Biochemist: The target is 7-cyano-7-deazaguanine synthase from Flavobacteriales.

Target sequence: MKDYVLILASGGIDSTACIQFYKNLDFNIETLFIDYGQVSKYQELKAVKLITDFYNIKLRVIKINITKKEIGEITGRNAFFIFTALMSFYNDRGLIALGIHYGTSYYDCSTDFVNNVQKIIDKYSGETIKISAPFIKFNKKEIYEYCSLEKVPIHLCYSCELGKKQPCGQCLTCKDLELIYASTNK

Starting nanobody: QVQLQESGGGLVQAGGSLRLSCAASGTSFRIKSMGWYRQAPGKQREWVAGINSEGSTIYADFVKGRFTISRDNAKNTVFLQMNSLKPEDTAVYYCNRFPPSPYPVPLPWGKGTQVTVSS

This is the structural model for those sequences.
């Protein structure tokens, strides 16, 4: 029986790198996309569908309309994602994985956050469900290098911060992606 | 029960070369992607190079062109050929999975191999 992981998939490069990581470890992979009313939800869901088709893995979608913000950070978002995944976790044991990484000062992208939430989950699961953040010590560039090495389908990912049908070319994320494509040539 | 053993470090003058080796004991290289990392005194461990199961390679910007990662599947060994060494390359060098996730099972860090580059 293969080990099981439920991956919080956003359609972006970071969560897609997580899919590849667990694919390389021969895990049984399912993905969870959460529509919480984010500006980019339609483009993100479209990307997640293309990505999960590419990897031939299951996708689950949960819709919860809890915000009207156009852009910005939402307090408690990663905790919300993890506990939504926990409530949707059908196996006795396995991993809940997310693509958080080094380079932000947000508490819910920190090792301390992961450890604290893990303590809570251990009380519910009897220590059989673990949070995994394989890229937590990587910066954005290191994740792109991993994706280049592993041939992660970056061209299927959606990264525009403004939620446009086409990448805007102007936000920091779009500019970073253009630089990565130019340097990697495939 | 898996152990990684790094070797091949030493003292070398700037401009010199070293070849590092990383051998796994207690298991085969079932892990598809491996990497080299380094840690200088007082700094966090940083990624140096990666290699996948097919032999494709990728390098951190600061070492590209000077170092070459390779693997020998028959020997379950990963190598780092280090050329044109600079004093800032002085560090303990480690191998591990790329990225080095503790899940599902940690792949414990080895003791590393010291590389010292004198000016």
């Amino acid at each position: 029986m293969k080990d099981y992981v439920l991956i919080l998939a956003s359609g972006g490069i970071d969560s897609t790198a997580c899919i590849q990581f667990y694919k390389n470890l021969d895990f049984n992979i399912e993905t969870l996309f959460i529509d919480y009313g984010q500006v980019s939800k339609y483009q993100e869901l479209k990307a997640v569908k293309l990505i999960t088709d590419f990897y031939n893995i299951k996708l689950r979608v949960i819709k919860i309309n809890i915000t009207k913000k156009e852009i910005g950070e939402i307090t408690g978002r990663n905790a919300f994602f993890i506990f939504t995944a926990l409530m949707s976790f059908y196996n006795d044991r396995g991993l809940i994985a997310l693509g958080i990484h080094y380079g932000t000062s947000y508490y819910d992208c920190s090792t301390d956050f992961v450890n604290n939430v893990q303590k809570i989950i251990d009380k519910y699961s009897g220590e059989t469900i673990k949070i995994s953040a394989p890229f937590i010590k990587f910066n954005k560039k290191e994740i792109y290098e991993y994706c280049s090495l592993e041939k992660v389908p970056i061209h299927l990912c959606y990264s525009c911060e403004l939620g446009k049908k086409q990448p805007c070319g102007q936000c920091l994320t779009c500019k970073d992606l253009e630089l990565i494509y130019a340097s990697t040539n495939k | 029960q898996v152990q990684l053993q790094e070797s091949g470090g030493g003292l070398v003058q700037a401009g010199g070369s070293l070849r590092l080796s990383c051998a796994a004991s207690g298991t085969s290289f079932r892990i598809k992607s491996m990497g080299w990392y380094r840690q200088a005194p007082g700094k966090q461990r940083e990624w140096v190079a990666g290699i996948n199961s097919e032999g494709s390679t990728i390098y951190a910007d600061f070492v590209k062109g000077r170092f070459t990662i390779s693997r020998d599947n028959a020997k379950n060994t990963v190598f780092l050929q280090m050329n044109s060494l600079k004093p800032e390359d002085t560090a303990v060098y480690y191998c591990n999975r790329f990225p080095p996730s503790p899940y599902p099972v940690p792949l414990p860090w080895g003791k590393g191999t010291q590389v010292t580059v004198s000016s």

Structural biologist: Every structure and binding change here is computed, not observed in an experiment.

Biochemist: Numbering sequentially along each chain, what does the nanobody's CDR1 substitution Ser33 to Arg do?

Structural biologist: Predicted binding is greatly reduced. Ser33 hydrogen-bonds to the target's Glu150. Arginine could in principle pair with that acid, but the complex cannot be modelled reliably, so the long side chain may not fit.

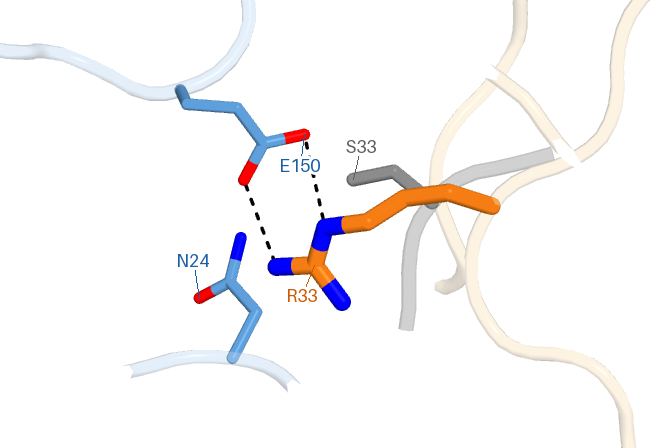
Ser33 to Arg near Asn24 and Glu150, with the old side chain gray, the new one orange and target residues blue. The close-ups each come from a single predicted structure, whose polar contacts are dashed; the discussion ignores those that don't recur across predictions.

Biochemist: What about Ile58 to Val, in CDR2?

Structural biologist: The calculation strongly favors it, making this candidate the current lead. Valine keeps isoleucine's packing against the target's Glu145 and Leu149. The nanobody's framework also gains contacts, Tyr37 with Phe138 and Trp47 with Glu142. Losing one carbon may let it settle closer.

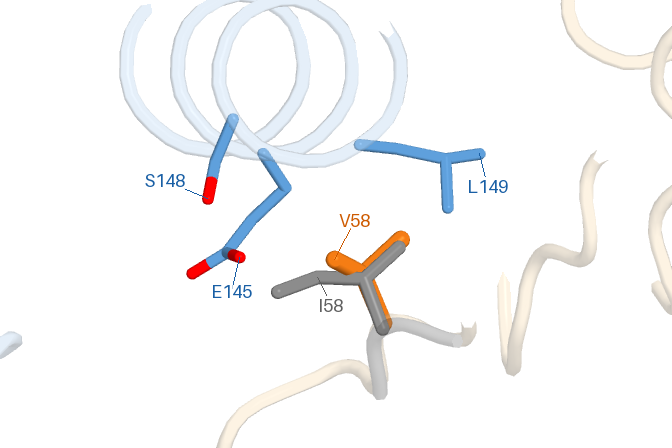
Ile58 to Val beside the target's Glu145, Ser148 and Leu149.

Biochemist: With Val58 carried forward, how does Pro99 to Val in CDR3 fare?

Structural biologist: It is predicted to diminish binding sharply, and no dependable pose emerges. Pro99 nestles among the target's Phe21, Pro134, Phe135, Phe138 and Tyr146. Its compact ring probably suits this aromatic patch while restraining the loop.

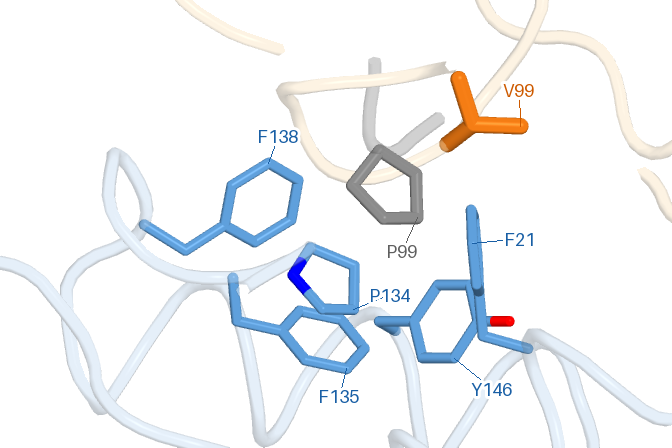
Pro99 to Val among the target's Phe21, Pro134, Phe135, Phe138 and Tyr146.

Biochemist: And Ser101 to Met, in the same loop?

Structural biologist: Predicted binding is reduced. Both side chains touch the target's Phe21, so the added bulk finds no new partner. The nanobody's Pro104 trades target Leu25 for Leu95, suggesting that the loop shifts to accommodate methionine.

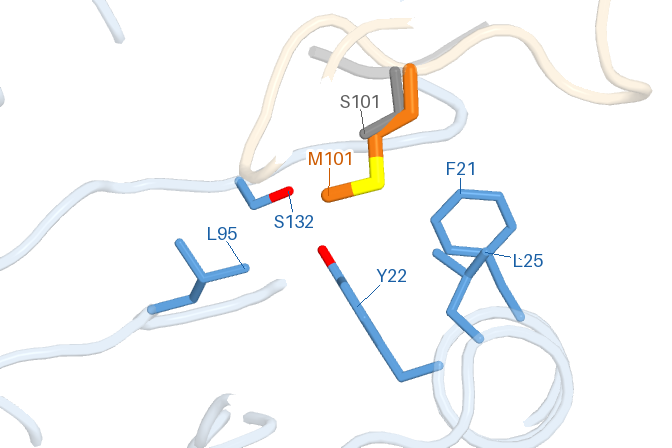
Ser101 to Met near the target's Phe21, Tyr22 and Leu25.

Biochemist: What happens with Pro99 to Ile?

Structural biologist: This is heavily disfavored by the calculation. As with valine, proline's packing in the aromatic patch gives way to an uncertain pose. A hydrophobic side chain alone seems insufficient here.

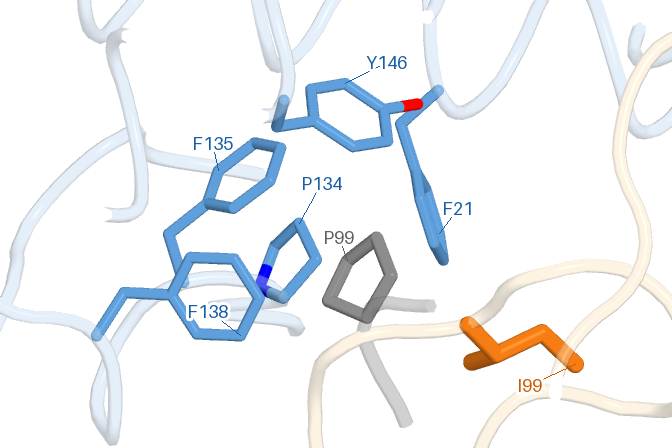
Pro99 to Ile with the target's Phe21, Phe135, Phe138 and Tyr146.

Biochemist: Suppose Asn52 to Leu in CDR2 joins Pro100 to Ile and Ser101 to Leu in CDR3.

Structural biologist: Predicted binding is much reduced, with no trustworthy placement. In the current lead, Asn52 packs against target Leu149 and hydrogen-bonds to its backbone, Pro100 touches Phe138, and Ser101 touches Phe21. Leucine cannot make that hydrogen bond, but any of these substitutions could be responsible.

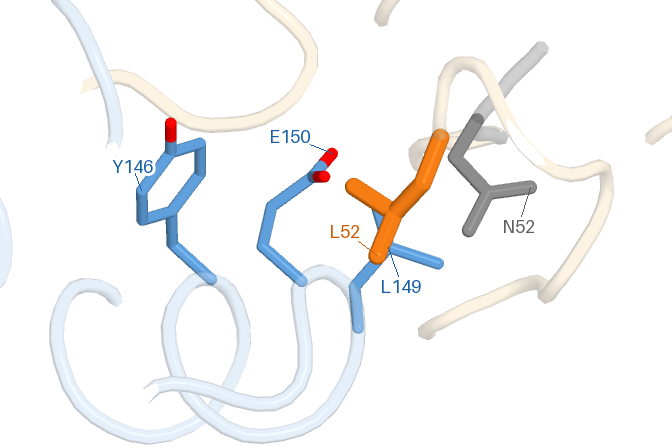
Asn52 to Leu, overlaid on the earlier pose, near the target's Tyr146, Leu149 and Glu150.

Biochemist: Does Arg30 to Tyr, in CDR1, matter?

Structural biologist: Predicted binding is essentially unchanged, so the current lead stays. Arginine only grazes the target's Leu25, and tyrosine finds no lasting contact.

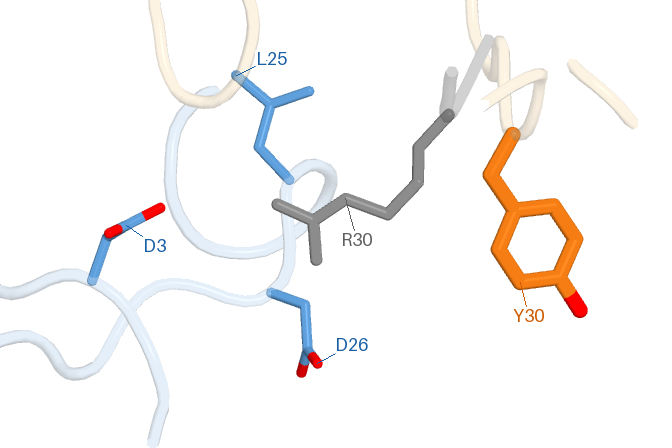
Arg30 to Tyr near the target's Asp3, Leu25 and Asp26.

Biochemist: What if Arg30 to Tyr comes with Asn52 to Thr and, in CDR3, Phe98 to Arg?

Structural biologist: The calculation strongly disfavors the combination, and cannot place it with confidence. Tyr30 alone is neutral, which points toward the others. Threonine may be too short for Asn52's bond to the target backbone, while arginine puts a charge where Phe98 packs against target Phe138, Tyr146 and Leu149.

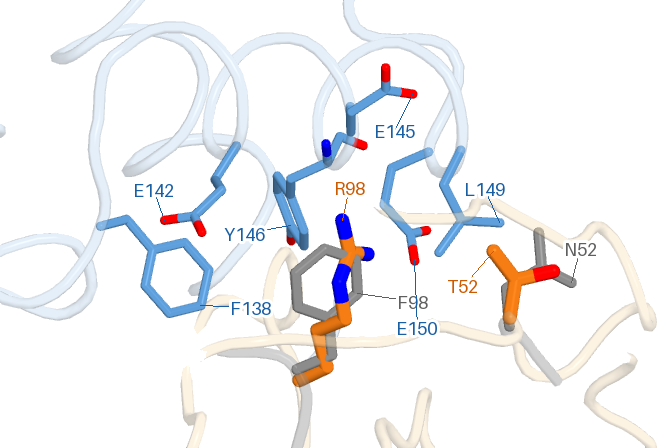
Phe98 to Arg and Asn52 to Thr, overlaid on the earlier pose, near the target's Phe138, Tyr146 and Leu149.

Biochemist: How about Arg30 to Ser?

Structural biologist: It leaves predicted binding about the same and is not kept. Arginine's glancing touch on target Leu25 goes, and serine adds nothing steady. This position appears peripheral.

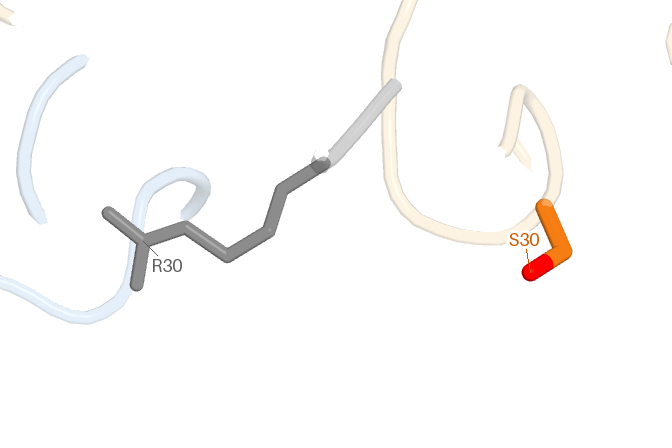
Arg30 to Ser, with the old binder overlaid on the new pose and no target residue close enough to draw.

Biochemist: Take Tyr59 to Ile in CDR2, with Phe98 to Asp and Tyr103 to Ser in CDR3.

Structural biologist: Together they are predicted to diminish binding severely, leaving the pose unresolved. Tyr59 merely brushes target Glu145, but Phe98 covers a hydrophobic surface and Tyr103 lies against target Leu95, Lys130 and Ser132. Burying an aspartate and removing aromatic packing could both be costly, though their effects are not separated.

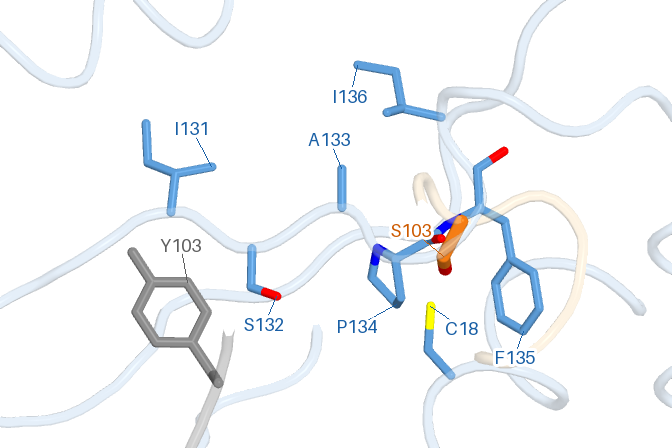
Tyr103 to Ser, overlaid on the earlier pose, near the target's Ile131, Ser132 and Pro134.

Biochemist: And Ser33 to Ile, in CDR1?

Structural biologist: Predicted binding is improved, and this becomes the current lead. Isoleucine packs against target Glu150, replacing serine's hydrogen bond, and the nanobody's Asn52 now bonds to that glutamate. Its Lys32 also bonds to the target's Asn24 backbone. In CDR3, Tyr103 leaves target Lys130 and Ser132 for Phe27, and Pro104 loses Leu25. The benefit may come from adding compact packing while Glu150 keeps a polar partner.

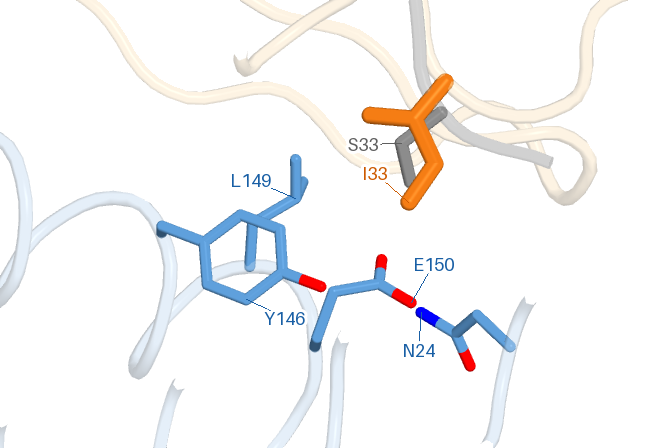
Ser33 to Ile beside the target's Tyr146, Leu149 and Glu150.

Biochemist: On top of Val58 and Ile33, what do Phe98 to Met, Pro106 to Glu and Leu107 to Ile do in CDR3?

Structural biologist: Predicted binding is about unchanged, and they are not adopted. Methionine retains target Phe138 and Tyr146 but loses Leu149. Positions 106 and 107 have no stable contact before or after. Elsewhere, the nanobody's Ile33 reaches Tyr146, Ser101 reaches Pro134 and Gln44 hydrogen-bonds to target Tyr102, while Tyr103 loses Phe27. Gains and losses may cancel.

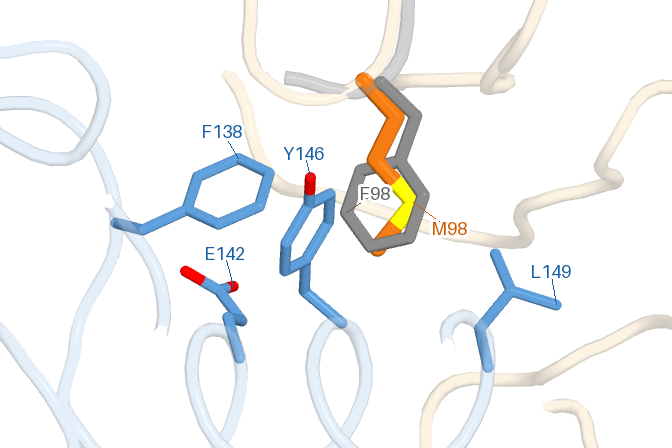
Phe98 to Met near the target's Phe138, Tyr146 and Leu149.

Biochemist: What of Val58 to Leu, in CDR2?

Structural biologist: The calculation disfavors it by a wide margin. Leucine keeps target Glu145 but loses Leu149. The nanobody's Lys32 rearranges against Asn24, Ser101 gains Pro134 and Tyr103 loses Phe27. Since valine also outdoes isoleucine, this site seems to prefer a smaller side chain.

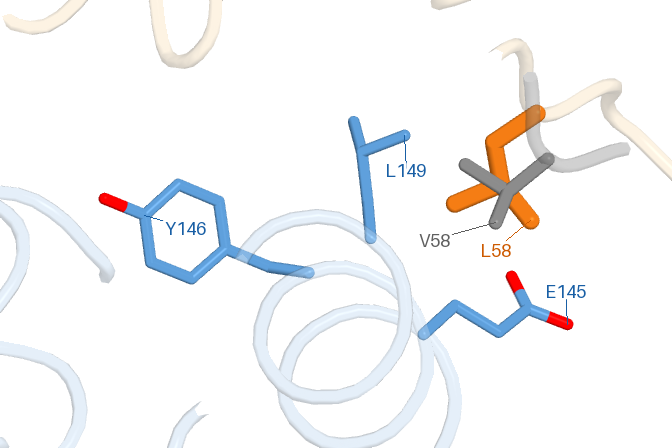
Val58 to Leu beside the target's Glu145, Tyr146 and Leu149.

Biochemist: And Phe98 to Arg by itself?

Structural biologist: Predicted binding is drastically reduced, without a credible pose. This substitution alone is enough, probably because a charged group is poorly suited to replace the ring against target Phe138, Tyr146 and Leu149.

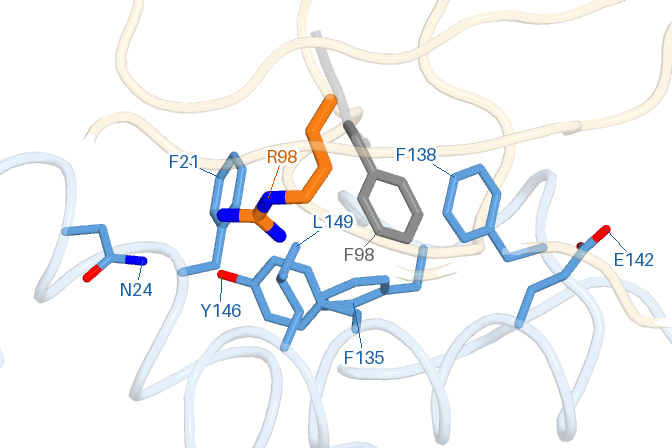
Phe98 to Arg, overlaid on the earlier pose, near the target's Phe138, Tyr146 and Leu149.

Biochemist: How do Phe98 to Met, Pro102 to Gly and Leu107 to Ile fare together in CDR3?

Structural biologist: They are predicted to boost binding, giving a new current lead. Met98 again holds target Phe138 and Tyr146 without Leu149, and position 107 stays unengaged. Pro102 has no steady contact, whereas the Gly102 backbone hydrogen-bonds to target Tyr22 and Ser132. The nanobody's Ser101 moves from Phe21 to Pro134, and Pro104 takes over Phe27 from Tyr103. Glycine's flexibility and free backbone NH offer a plausible explanation, since the other two substitutions also appear in a neutral candidate, but it is never tested alone.

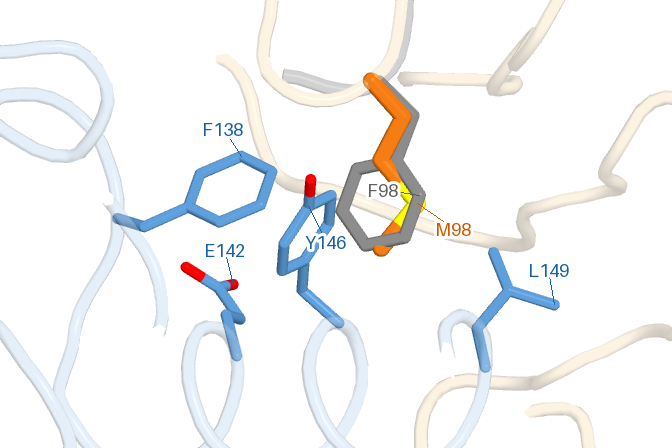
Phe98 to Met against the target's Phe138 and Tyr146, with Glu142 and Leu149 nearby.

Biochemist: Which design is best overall?

Structural biologist: That candidate, carrying Ile33, Val58, Met98, Gly102 and Ile107. Its predicted binding is greatly improved over the start, with a confidently modelled interface.

Final nanobody: QVQLQESGGGLVQAGGSLRLSCAASGTSFRIKIMGWYRQAPGKQREWVAGINSEGSTVYADFVKGRFTISRDNAKNTVFLQMNSLKPEDTAVYYCNRMPPSGYPVPIPWGKGTQVTVSS

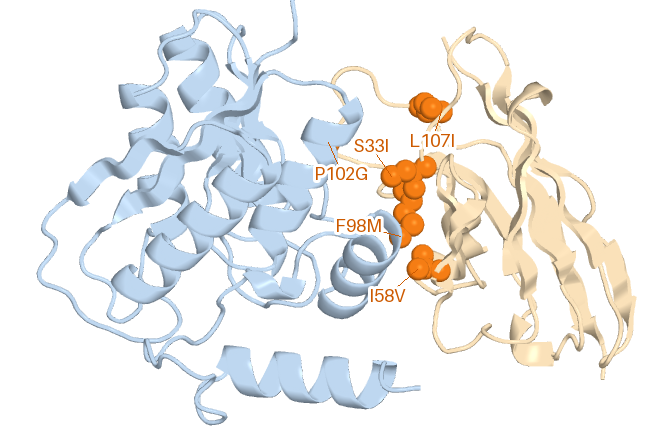
The final complex, with the target pale blue, the nanobody pale orange and side chains that differ from the start as orange spheres.

Biochemist: So what does this target want from a binder?

Structural biologist: The predictions favor close, uncharged packing on its aromatic patch of Phe21, Phe135, Phe138 and Tyr146. In the nanobody, that means proline at 99 and phenylalanine or methionine at 98, supported by Pro100 and Tyr37. Small residues at 101 and 102 suit the neighboring loop, whose backbone bonds to target Tyr22 and Ser132.

Along the target helix bearing Leu149 and Glu150, they favor compact hydrophobic side chains, the nanobody's Val58 and Ile33, with Asn52 supplying hydrogen bonds. Its framework adds Trp47 against target Glu142 and Glu145, and an Asp61 salt bridge to Lys141. Position 30 tolerates both replacements tried.

The calculations argue against charge at nanobody position 98, arginine at 33, branched replacements for Pro99, and extra bulk at 58 or 101.